# Binder design against a DUF6894 family protein: sixteen questions about an antibody interface

The target is a DUF6894 family protein from Brevundimonas, and the sequence here may be one domain of it: MASYHYAVTGIAPPTHLTVEAVDDRSANRDAVRFLAELLRDLAVSDCDGSGVRVEVRNAGGDLLGYAVASWSFSADMPDSDGRVPPAPELRR

The binder is an antibody Fv with a heavy and a light variable domain, each numbered sequentially from its first residue. The starting parent sequence is: VH: EVQLVQSGAEVKKPGESLKISCKGSGYTFTDYWIGWVRQMPGKGLEWMGVIYPYDSDTRYSPSFQGQVTISADKSISTAYLQWSSLKASDTAMYYCARILLKLSGEGLLDGLDVWGKGTTVTVSS VL: QSVLTQPPSASGTPGQRVTISCSGSSSNIRYRYVYWYQQLPGTAPKLFIYRNNRRLSGVPDRFSGSKSGTSASLAISGLRSEDEADYYCAASQIITNHRVFGTGTKVTVL

Structure prediction before any mutation:
Amino acid sequence: MASYHYAVTGIAPPTHLTVEAVDDRSANRDAVRFLAELLRDLAVSDCDGSGVRVEVRNAGGDLLGYAVASWSFSADMPDSDGRVPPAPELRR
Amino acid sequence: EVQLVQSGAEVKKPGESLKISCKGSGYTFTDYWIGWVRQMPGKGLEWMGVIYPYDSDTRYSPSFQGQVTISADKSISTAYLQWSSLKASDTAMYYCARILLKLSGEGLLDGLDVWGKGTTVTVSS
Amino acid sequence: QSVLTQPPSASGTPGQRVTISCSGSSSNIRYRYVYWYQQLPGTAPKLFIYRNNRRLSGVPDRFSGSKSGTSASLAISGLRSEDEADYYCAASQIITNHRVFGTGTKVTVL
């Protein structure tokens, strides 16, 4: 088991936690699972927002990656051309 | 082996200041949130707030915002709960507890897994 | 503030089943995980149940948690004298790291 740090941004206030995982792949997969828990929590909260990001770092502070979710629901959202913003980048 | 050791009982008068402590040992203190819980005599548990000792990110329950100060000194693995002016209604037991946040195949655990033994605070004239 | 409501007391004789309810002032129990803490007289609380129905290591299997709709329940089967304690349900918000405790239930073994 090794320690990993999740930094959660895009919500107010930002937050963080330490988790344990057997390896980097497991820590990255668990960040996606944690994002699902955050989305569930946001869905029942009276919080404004349009996205959340979970950044994964190892014990040495090296960034391994991130998981992100975004949404947009607004009466002010233009629909004159029918386009939506592109999906978040899935690189690296 | 994981322990939270709290400072001893306090007897104070209204208007006095007080700072009580919670020292963590047997684990990496800066990796875990520390929460504070009040229990007035004969009453239930009340959530006061939390701190992340690494960067002192501090969150208060609305009922306690502006009523107490939560702080930490990570160099000595210690969290603090502090009043600038005590009231008789502050008479209570105060617990610190560690927040364990863990993902498993069964899902998220987000619980107070280790508790201090508590600090009794008595405020009377 | 949201409050988790529990009966103030519950009692039984040794060997009986005792059930403690926990209900929210709104439907937020439905979508959140419920936790249970035992507080023996004169001691700090101790986490017993997490994620509605999972026992922590060392917790006897006669303790069981459940949740249905906006209500959660802790059951103690085969009640023993050492189970005499206060029991608290709790819920948390991951985003704010805020917790809410139930009003507490004193279990008495007759």
């Amino acid at each position: 088991m090794a320690s990993y740090h999740y930094a959660v941004t895009g919500i107010a206030p930002p937050t963080h936690l330490t988790v344990e995982a057997v390896d980097d792949r497991s820590a990255n997969r668990d960040a996606v699972r944690f994002l699902a828990e955050l989305l569930r929590d946001l869905a029942v909260s009276d919080c404004d927002g349009s996205g959340v990001r979970v950044e994964v770092r190892n014990a040495g502070g090296d960034l391994l990656g991130y998981a992100v979710a975004s949404w947009s629901f607004s009466a002010d959202m233009p629909d004159s051309d029918g386009r939506v913003p592109p999906a978040p980048e899935l690189r690296r | 082996e994981v322990q939270l050791v709290q400072s001893g009982a306090e007897v104070k008068k209204p208007g006095e200041s007080l700072k009580i402590s919670c020292k963590g040992s047997g684990y990496t203190f800066t990796d875990y949130w520390i929460g504070w819980v009040r229990q007035m005599p004969g009453k239930g548990l009340e959530w006061m707030g939390v701190i992340y000792p690494y960067d002192s990110d501090t969150r208060y329950s609305p009922s306690f915002q502006g009523q107490v100060t939560i702080s930490a000194d990570k160099s000595i693995s210690t969290a603090y709960l502090q009043w600038s002016s005590l009231k008789a209604s502050d008479t209570a037991m105060y617990y610190c507890a560690r927040i364990l946040l863990k993902l498993s195949g069964e899902g998220l655990l987000d619980g107070l897994d280790v508790w201090g033994k508590g600090t009794t605070v008595t405020v009377s004239s | 503030q949201s409050v988790l409501t529990q009966p103030p007391s519950a009692s039984g004789t040794p060997g009986q089943r005792v059930t403690i309810s926990c209900s929210g002032s709104s439907s937020n129990i439905r979508y959140r995980y419920v936790y249970w803490y035992q507080q023996l007289p004169g001691t700090a609380p101790k986490l017993f149940i997490y994620r509605n129905n999972r026992r922590l290591s060392g917790v006897p299997d006669r303790f069981s948690g459940s949740k249905s709709g906006t209500s959660a329940s802790l059951a103690i089967s085969g009640l023993r004298s050492e189970d005499e304690a206060d029991y608290y349900c709790a819920a948390s918000q991951i985003i704010t790291n805020h917790r809410v405790f139930g009003t507490g239930t004193k279990v008495t073994v007759l």

Every structure and every effect on binding described below is computed, not measured; the effects are plausible, but they remain predictions.

## Light S92L

What happens when S92, a small polar residue in CDR-L3 of the light chain, is replaced by the larger, greasy leucine?

Result: The S92L substitution is disfavored by the calculation, so the parent sequence stays as it is. In the parent model, S92 has no lasting contact with the target. L92 gains only a marginal touch on target D41. Elsewhere, the heavy chain loses two modelled hydrogen bonds, one from Y52 to target T18 and one from the backbone of S104 to target R33. A likely reason is that a hydrophobic side chain gains little beside a charged aspartate.

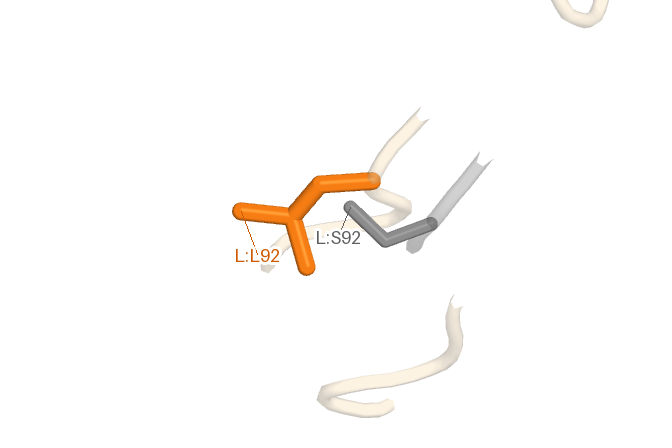
Close-up of light S92L, with the old side chain in gray and the new one in orange; the target's residues would be blue, but none is close enough to be drawn. In every panel, a dashed line is a polar contact in that particular model; the description keeps to bonds found in a majority of the models.

## Light L56P

Can L56, in CDR-L2 of the light chain, give way to proline, whose ring restricts the backbone?

Result: The calculation disfavors this design, and L56 is kept. L56 makes no lasting contact with the target in the parent model, so no direct interaction is there to lose. With P56, the model does not settle on a reliable placement for the binder, which leaves no new contacts to interpret. The contacts therefore do not explain the result. Proline's rigidity might disturb the loop, but nothing in the model shows that it does.

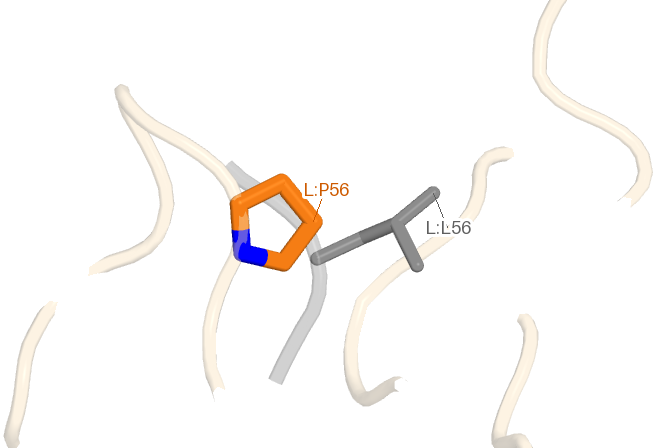
Close-up of light L56P, with no target residue close enough to be drawn.

## Heavy L108E

L108 lies in CDR-H3 of the heavy chain. How does the design fare when this hydrophobic residue becomes a negatively charged glutamate?

Result: L108E is strongly disfavored by the calculation, and the parent sequence keeps its leucine. In the parent model, L108 rests against target E37. For E108 the prediction gives no dependable binding arrangement, so its contacts cannot be read. Charge offers a probable explanation: the substitution would bring a second negative side chain to a place where the target already presents one, and like charges repel.

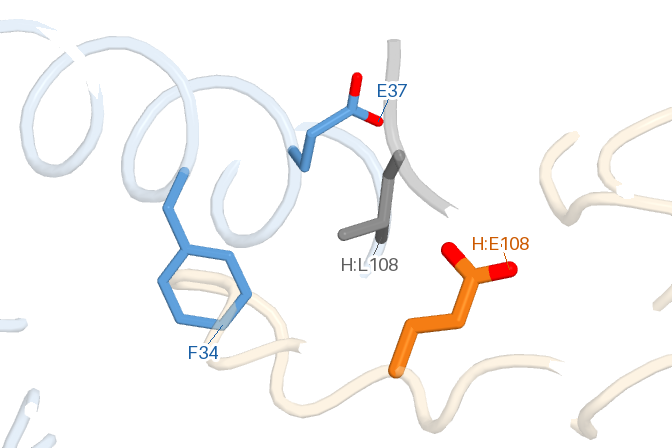
Close-up of heavy L108E, the variant laid onto the earlier design's pose, with target residues F34 and E37.

## Heavy D110F

What does the design gain or lose if D110, an acidic residue near the end of CDR-H3 in the heavy chain, becomes phenylalanine?

Result: D110F is favored by the calculation and is carried forward, so the parent sequence now has F110. The aspartate it replaces has no lasting contact with the target. F110 lies against target L17, adding a hydrophobic contact where there was none. The backbone hydrogen bond from heavy S104 to target R33 disappears, yet the design still ranks higher. The gain probably comes from pairing a large nonpolar ring with a nonpolar leucine.

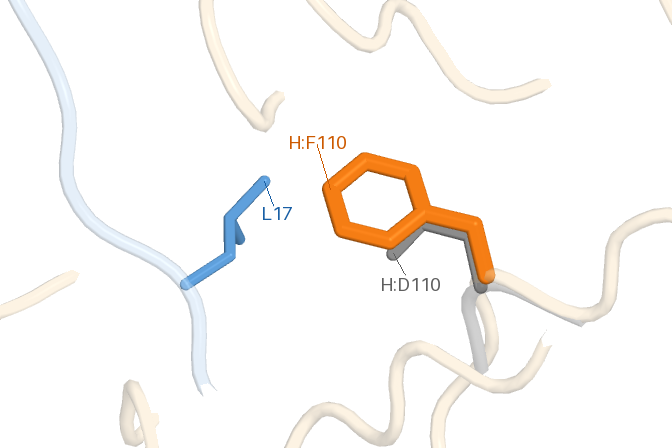
Close-up of heavy D110F, with target residue L17.

## Heavy Y52T

Y52 belongs to CDR-H2 of the heavy chain. Is the much smaller threonine, which keeps a hydroxyl group but has no ring, an adequate replacement?

Result: No; the calculation disfavors Y52T, and the tyrosine remains. Y52 sits against target H16 in the parent model, whereas T52 has no lasting contact. Other changes run both ways. The heavy S104 backbone regains its hydrogen bond to target R33, and light Q93 gains one to target S45. Against that, heavy D31 and W33 lose their hydrogen bonds to target T18 and H16, and heavy L101 loses its contact with target V19. The simplest inference is that threonine is too small to replace tyrosine's contact with the histidine.

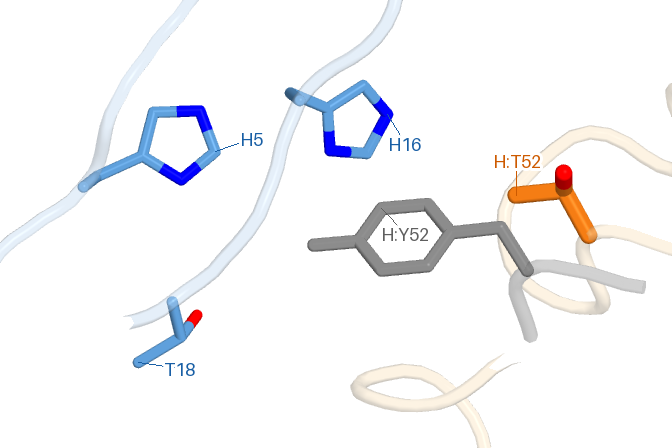
Close-up of heavy Y52T, with target residues H5, H16 and T18.

## Heavy F110G

Position 110 in heavy CDR-H3 is now phenylalanine. What if its side chain is removed altogether by a change to glycine?

Result: This design is strongly disfavored by the calculation, and F110 stays in the parent sequence. The contact between F110 and target L17 vanishes, and G110 puts nothing lasting in its place. Heavy L101 also loses its contacts with target V19 and F34. Two gains, heavy L108 against target F34 and a salt bridge from light R51 to target E37, do not make up the difference. Glycine has no side chain with which to cover a hydrophobic residue, which fits the aromatic ring being useful here.

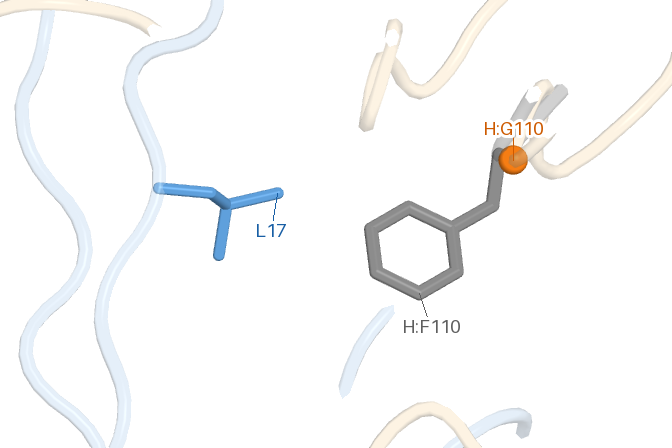
Close-up of heavy F110G, with target residue L17.

## Heavy R59A

How much does the design depend on R59, a long, positively charged residue in CDR-H2 of the heavy chain, when alanine takes its place?

Result: The substitution to alanine is disfavored by the calculation, so R59 is retained. In the parent model, the arginine side chain makes a hydrogen bond to the backbone of target P14. A59 makes no lasting contact with the target, and no other contact changes are noted. Alanine's short, nonpolar side chain cannot form that hydrogen bond, and its loss is the likely cause of the lower ranking.

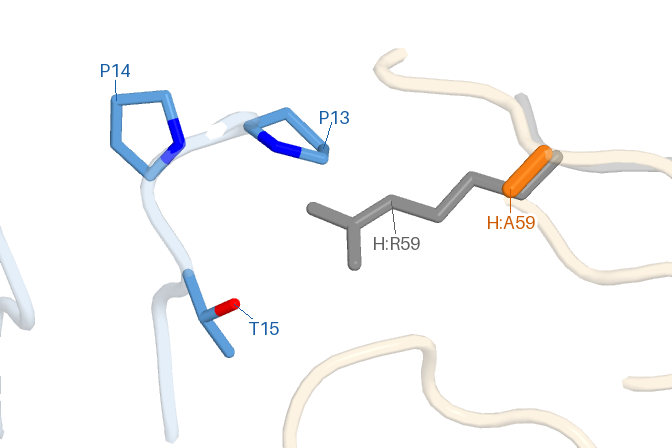
Close-up of heavy R59A, with target residues P13, P14 and T15.

## Heavy L108V

Position 108 in heavy CDR-H3 comes up again, this time with a milder change. Does valine, hydrophobic like leucine but slightly smaller, behave differently?

Result: L108V is neutral in the calculation, ranking about level with the parent sequence, which keeps L108. V108 still rests against target E37, just as the leucine does. Around it, heavy L103 gains a contact with target Y6 but loses one with R33, and light I95 loses its contact with target I11. Because valine is also uncharged and nonpolar, it plausibly fills the same role, without the negative charge that L108E brings.

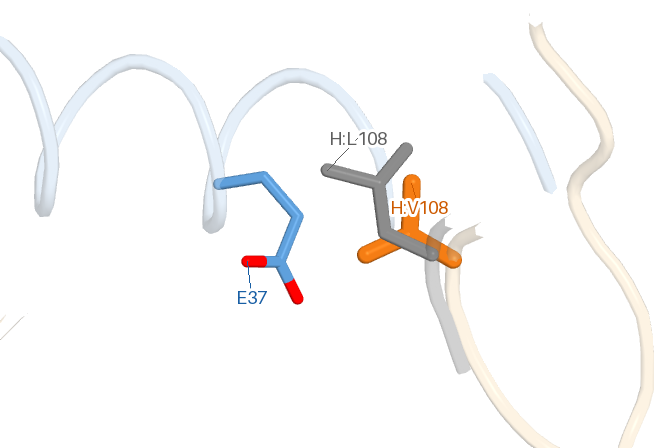
Close-up of heavy L108V, with target residue E37.

## Light I94V

I94 is in CDR-L3 of the light chain. Does trimming it to valine, a smaller residue of the same hydrophobic kind, matter?

Result: It does, since the calculation disfavors I94V and the parent sequence keeps isoleucine. I94 touches target F34, E37, L38 and D41, and its backbone makes a hydrogen bond to D41. V94 preserves that hydrogen bond and most of the contacts, but the one with E37 is gone. The smaller side chain probably covers the target less completely, so even a modest loss of size appears to count here.

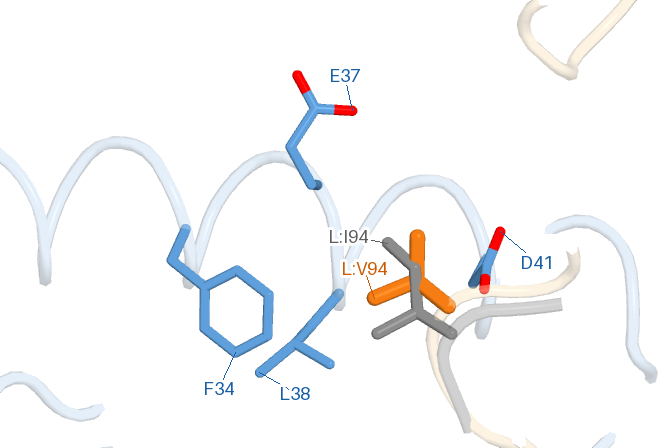
Close-up of light I94V, with target residues F34, E37, L38 and D41.

## Light Y31S

Does Y31, an aromatic residue in CDR-L1 of the light chain, need its ring, or will a small serine do?

Result: The calculation is indifferent to Y31S, which ranks about the same, and the tyrosine is left in place. Both residues touch target V44 in their respective models, and no other contact changes are noted. The large ring seems to contribute little that serine lacks, an inference that applies to this position alone and not to the light chain's other tyrosines.

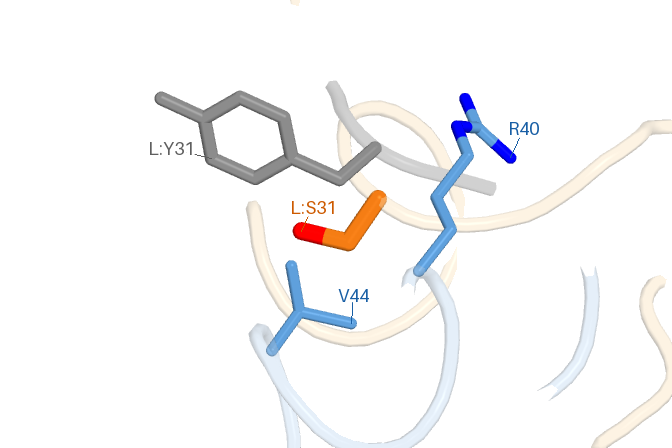
Close-up of light Y31S, with target residues R40 and V44.

## Light Q93K

Q93 is a neutral polar residue in light CDR-L3. What follows from giving this position lysine's positive charge?

Result: Q93K makes no clear difference in the calculation, and the parent sequence retains Q93. The glutamine only grazes target D41. K93 grazes both D41 and S45, and the heavy S104 backbone gains a hydrogen bond to target R33. A positive charge should suit a neighboring aspartate, but no salt bridge appears in the model, which may be why the ranking hardly moves.

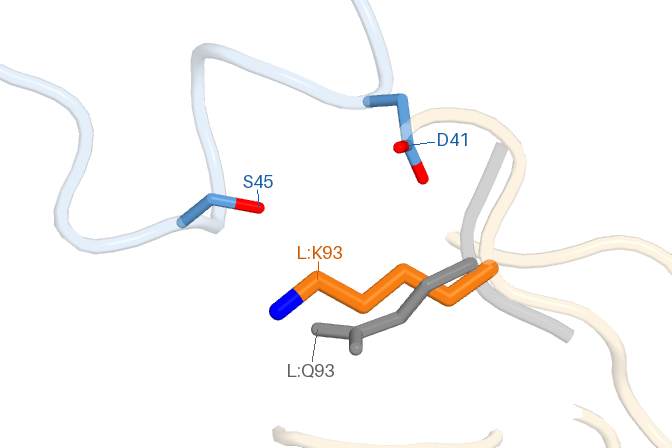
Close-up of light Q93K, with target residues D41 and S45.

## Heavy L103I

Leucine and isoleucine have the same atoms in a different branching pattern. Does that matter at L103, in CDR-H3 of the heavy chain?

Result: L103I is favored by the calculation and becomes part of the parent sequence, joining F110. L103 already touches target D30, R33 and F34. I103 keeps all three contacts and adds one with target Y6. The different shape of the side chain may suit this mixed surface better, with the extra contact to a tyrosine the most visible sign of it.

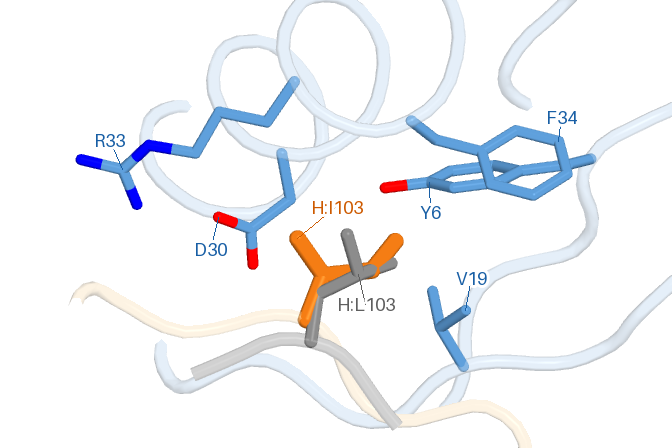
Close-up of heavy L103I, with target residues Y6, V19, D30, R33 and F34.

## Heavy W33T

Can threonine stand in for W33, the large aromatic residue in CDR-H1 of the heavy chain?

Result: W33T is disfavored by the calculation, and the tryptophan remains. The W33 side chain makes a hydrogen bond to the backbone of target H16, while T33 has no lasting contact with the target. Heavy L101 also loses its contact with target F34. The backbone of light I95 gains a hydrogen bond to target T15, but the design still ranks lower. Threonine can form hydrogen bonds too, so its smaller size is the more likely reason that the contact is lost.

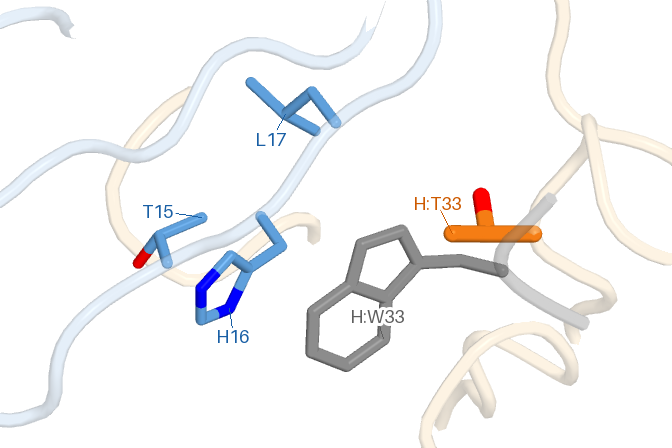
Close-up of heavy W33T, with target residues T15, H16 and L17.

## Light R32L

R32 sits in CDR-L1 of the light chain. What if its positive charge is exchanged for leucine's nonpolar side chain?

Result: The calculation disfavors R32L, so the parent sequence holds on to R32. The arginine forms a salt bridge with target D41 and a hydrogen bond to target S45. L32 replaces these with slight touches on target R40, D41 and V44. An uncharged leucine cannot pair with the aspartate, and that lost attraction probably outweighs the scattered new contacts.

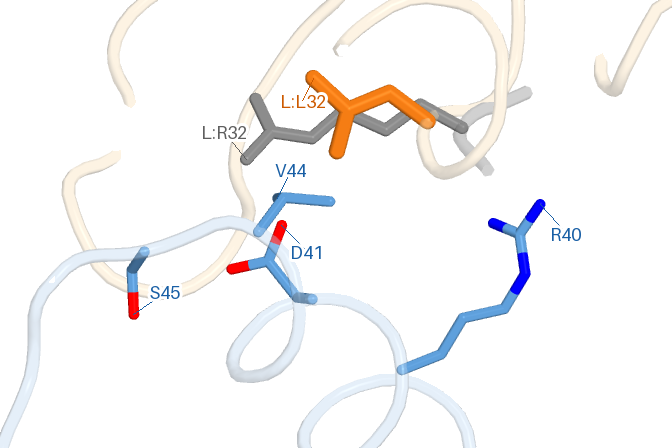
Close-up of light R32L, with target residues R40, D41, V44 and S45.

## Light Q93D

Back at position 93 in light CDR-L3, what is the effect of a negative charge in place of the neutral glutamine?

Result: Q93D is strongly disfavored by the calculation, and Q93 is kept once more. In the parent model, the glutamine lightly touches target D41 and S45. With D93 the prediction yields no trustworthy placement, so there are no contacts to compare. Repulsion between the new aspartate and target D41 is a reasonable explanation, and it agrees with the positively charged K93 being tolerated.

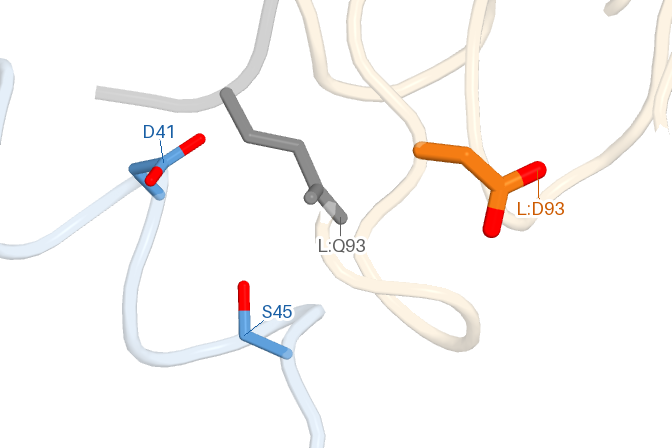
Close-up of light Q93D, the variant laid onto the earlier design's pose, with target residues D41 and S45.

## Light Y33R

How does the design respond when Y33, in CDR-L1 of the light chain, becomes a positively charged arginine?

Result: Y33R is favored by the calculation and is carried forward with F110 and I103. Y33 makes hydrogen bonds to target E37 and R40 and rests against both. R33 forms a salt bridge with E37 but also lies close to R40, which has the same charge. Light R51 gains a salt bridge with E37 as well, and light I95 gains a contact with target L38. The attraction to E37 probably outweighs the repulsion from R40.

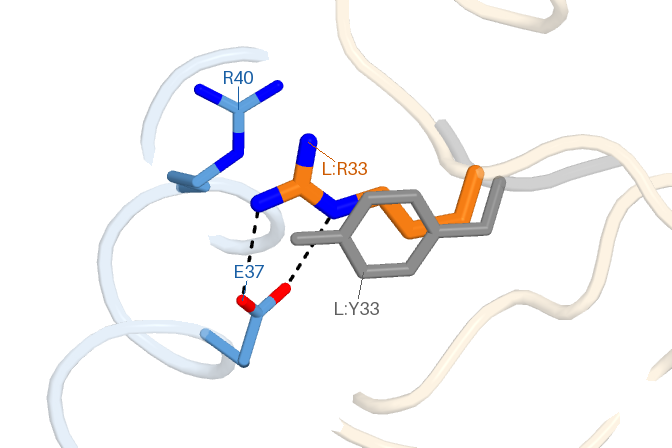
Close-up of light Y33R, with target residues E37 and R40.

## The resulting design

Which design ranks best overall? It is the one that combines heavy D110F, heavy L103I and light Y33R, and it is strongly favored by the calculation over the starting design. Its sequence is: VH: EVQLVQSGAEVKKPGESLKISCKGSGYTFTDYWIGWVRQMPGKGLEWMGVIYPYDSDTRYSPSFQGQVTISADKSISTAYLQWSSLKASDTAMYYCARILLKISGEGLLFGLDVWGKGTTVTVSS VL: QSVLTQPPSASGTPGQRVTISCSGSSSNIRYRRVYWYQQLPGTAPKLFIYRNNRRLSGVPDRFSGSKSGTSASLAISGLRSEDEADYYCAASQIITNHRVFGTGTKVTVL

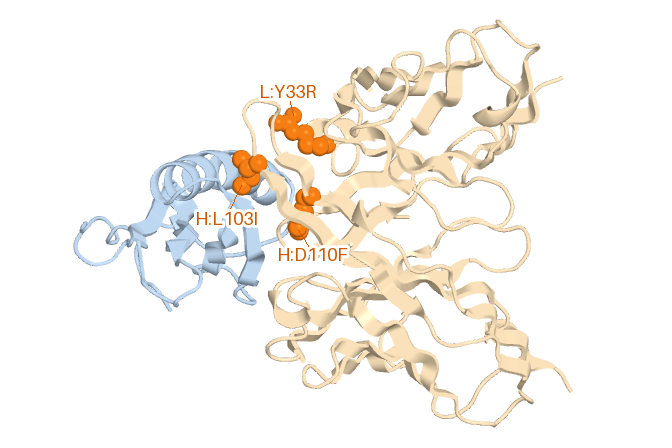
The whole final complex, with the target pale blue, the binder pale orange and the side chains that differ from the start shown as orange spheres.

## What this target wants from a binder

Which positions carry the interface, and what does each need? On the heavy chain, the predictions favor hydrophobic side chains in CDR-H3. Position 110 does best with phenylalanine against target L17, since both aspartate and glycine rank lower. Position 103 prefers isoleucine to leucine. Position 108 accepts leucine or valine but not glutamate, which would sit near target E37. W33 and Y52 appear to need their size around target H16, and R59 its hydrogen bond to the backbone of P14.

On the light chain, charge matters most. The predictions favor arginine at positions 32 and 33, facing target D41 and E37 respectively, though R33 pays some price for its closeness to target R40. Position 93 tolerates glutamine or lysine but not aspartate. I94 should keep its full size, while position 31 works equally well with tyrosine or serine.

What should be avoided? Above all, negative charge facing target E37 or D41, and then the trimming of large side chains that already cover the target. Leucine at light position 92 and proline at light position 56 also rank lower, though the contacts explain the first only partly and the second not at all.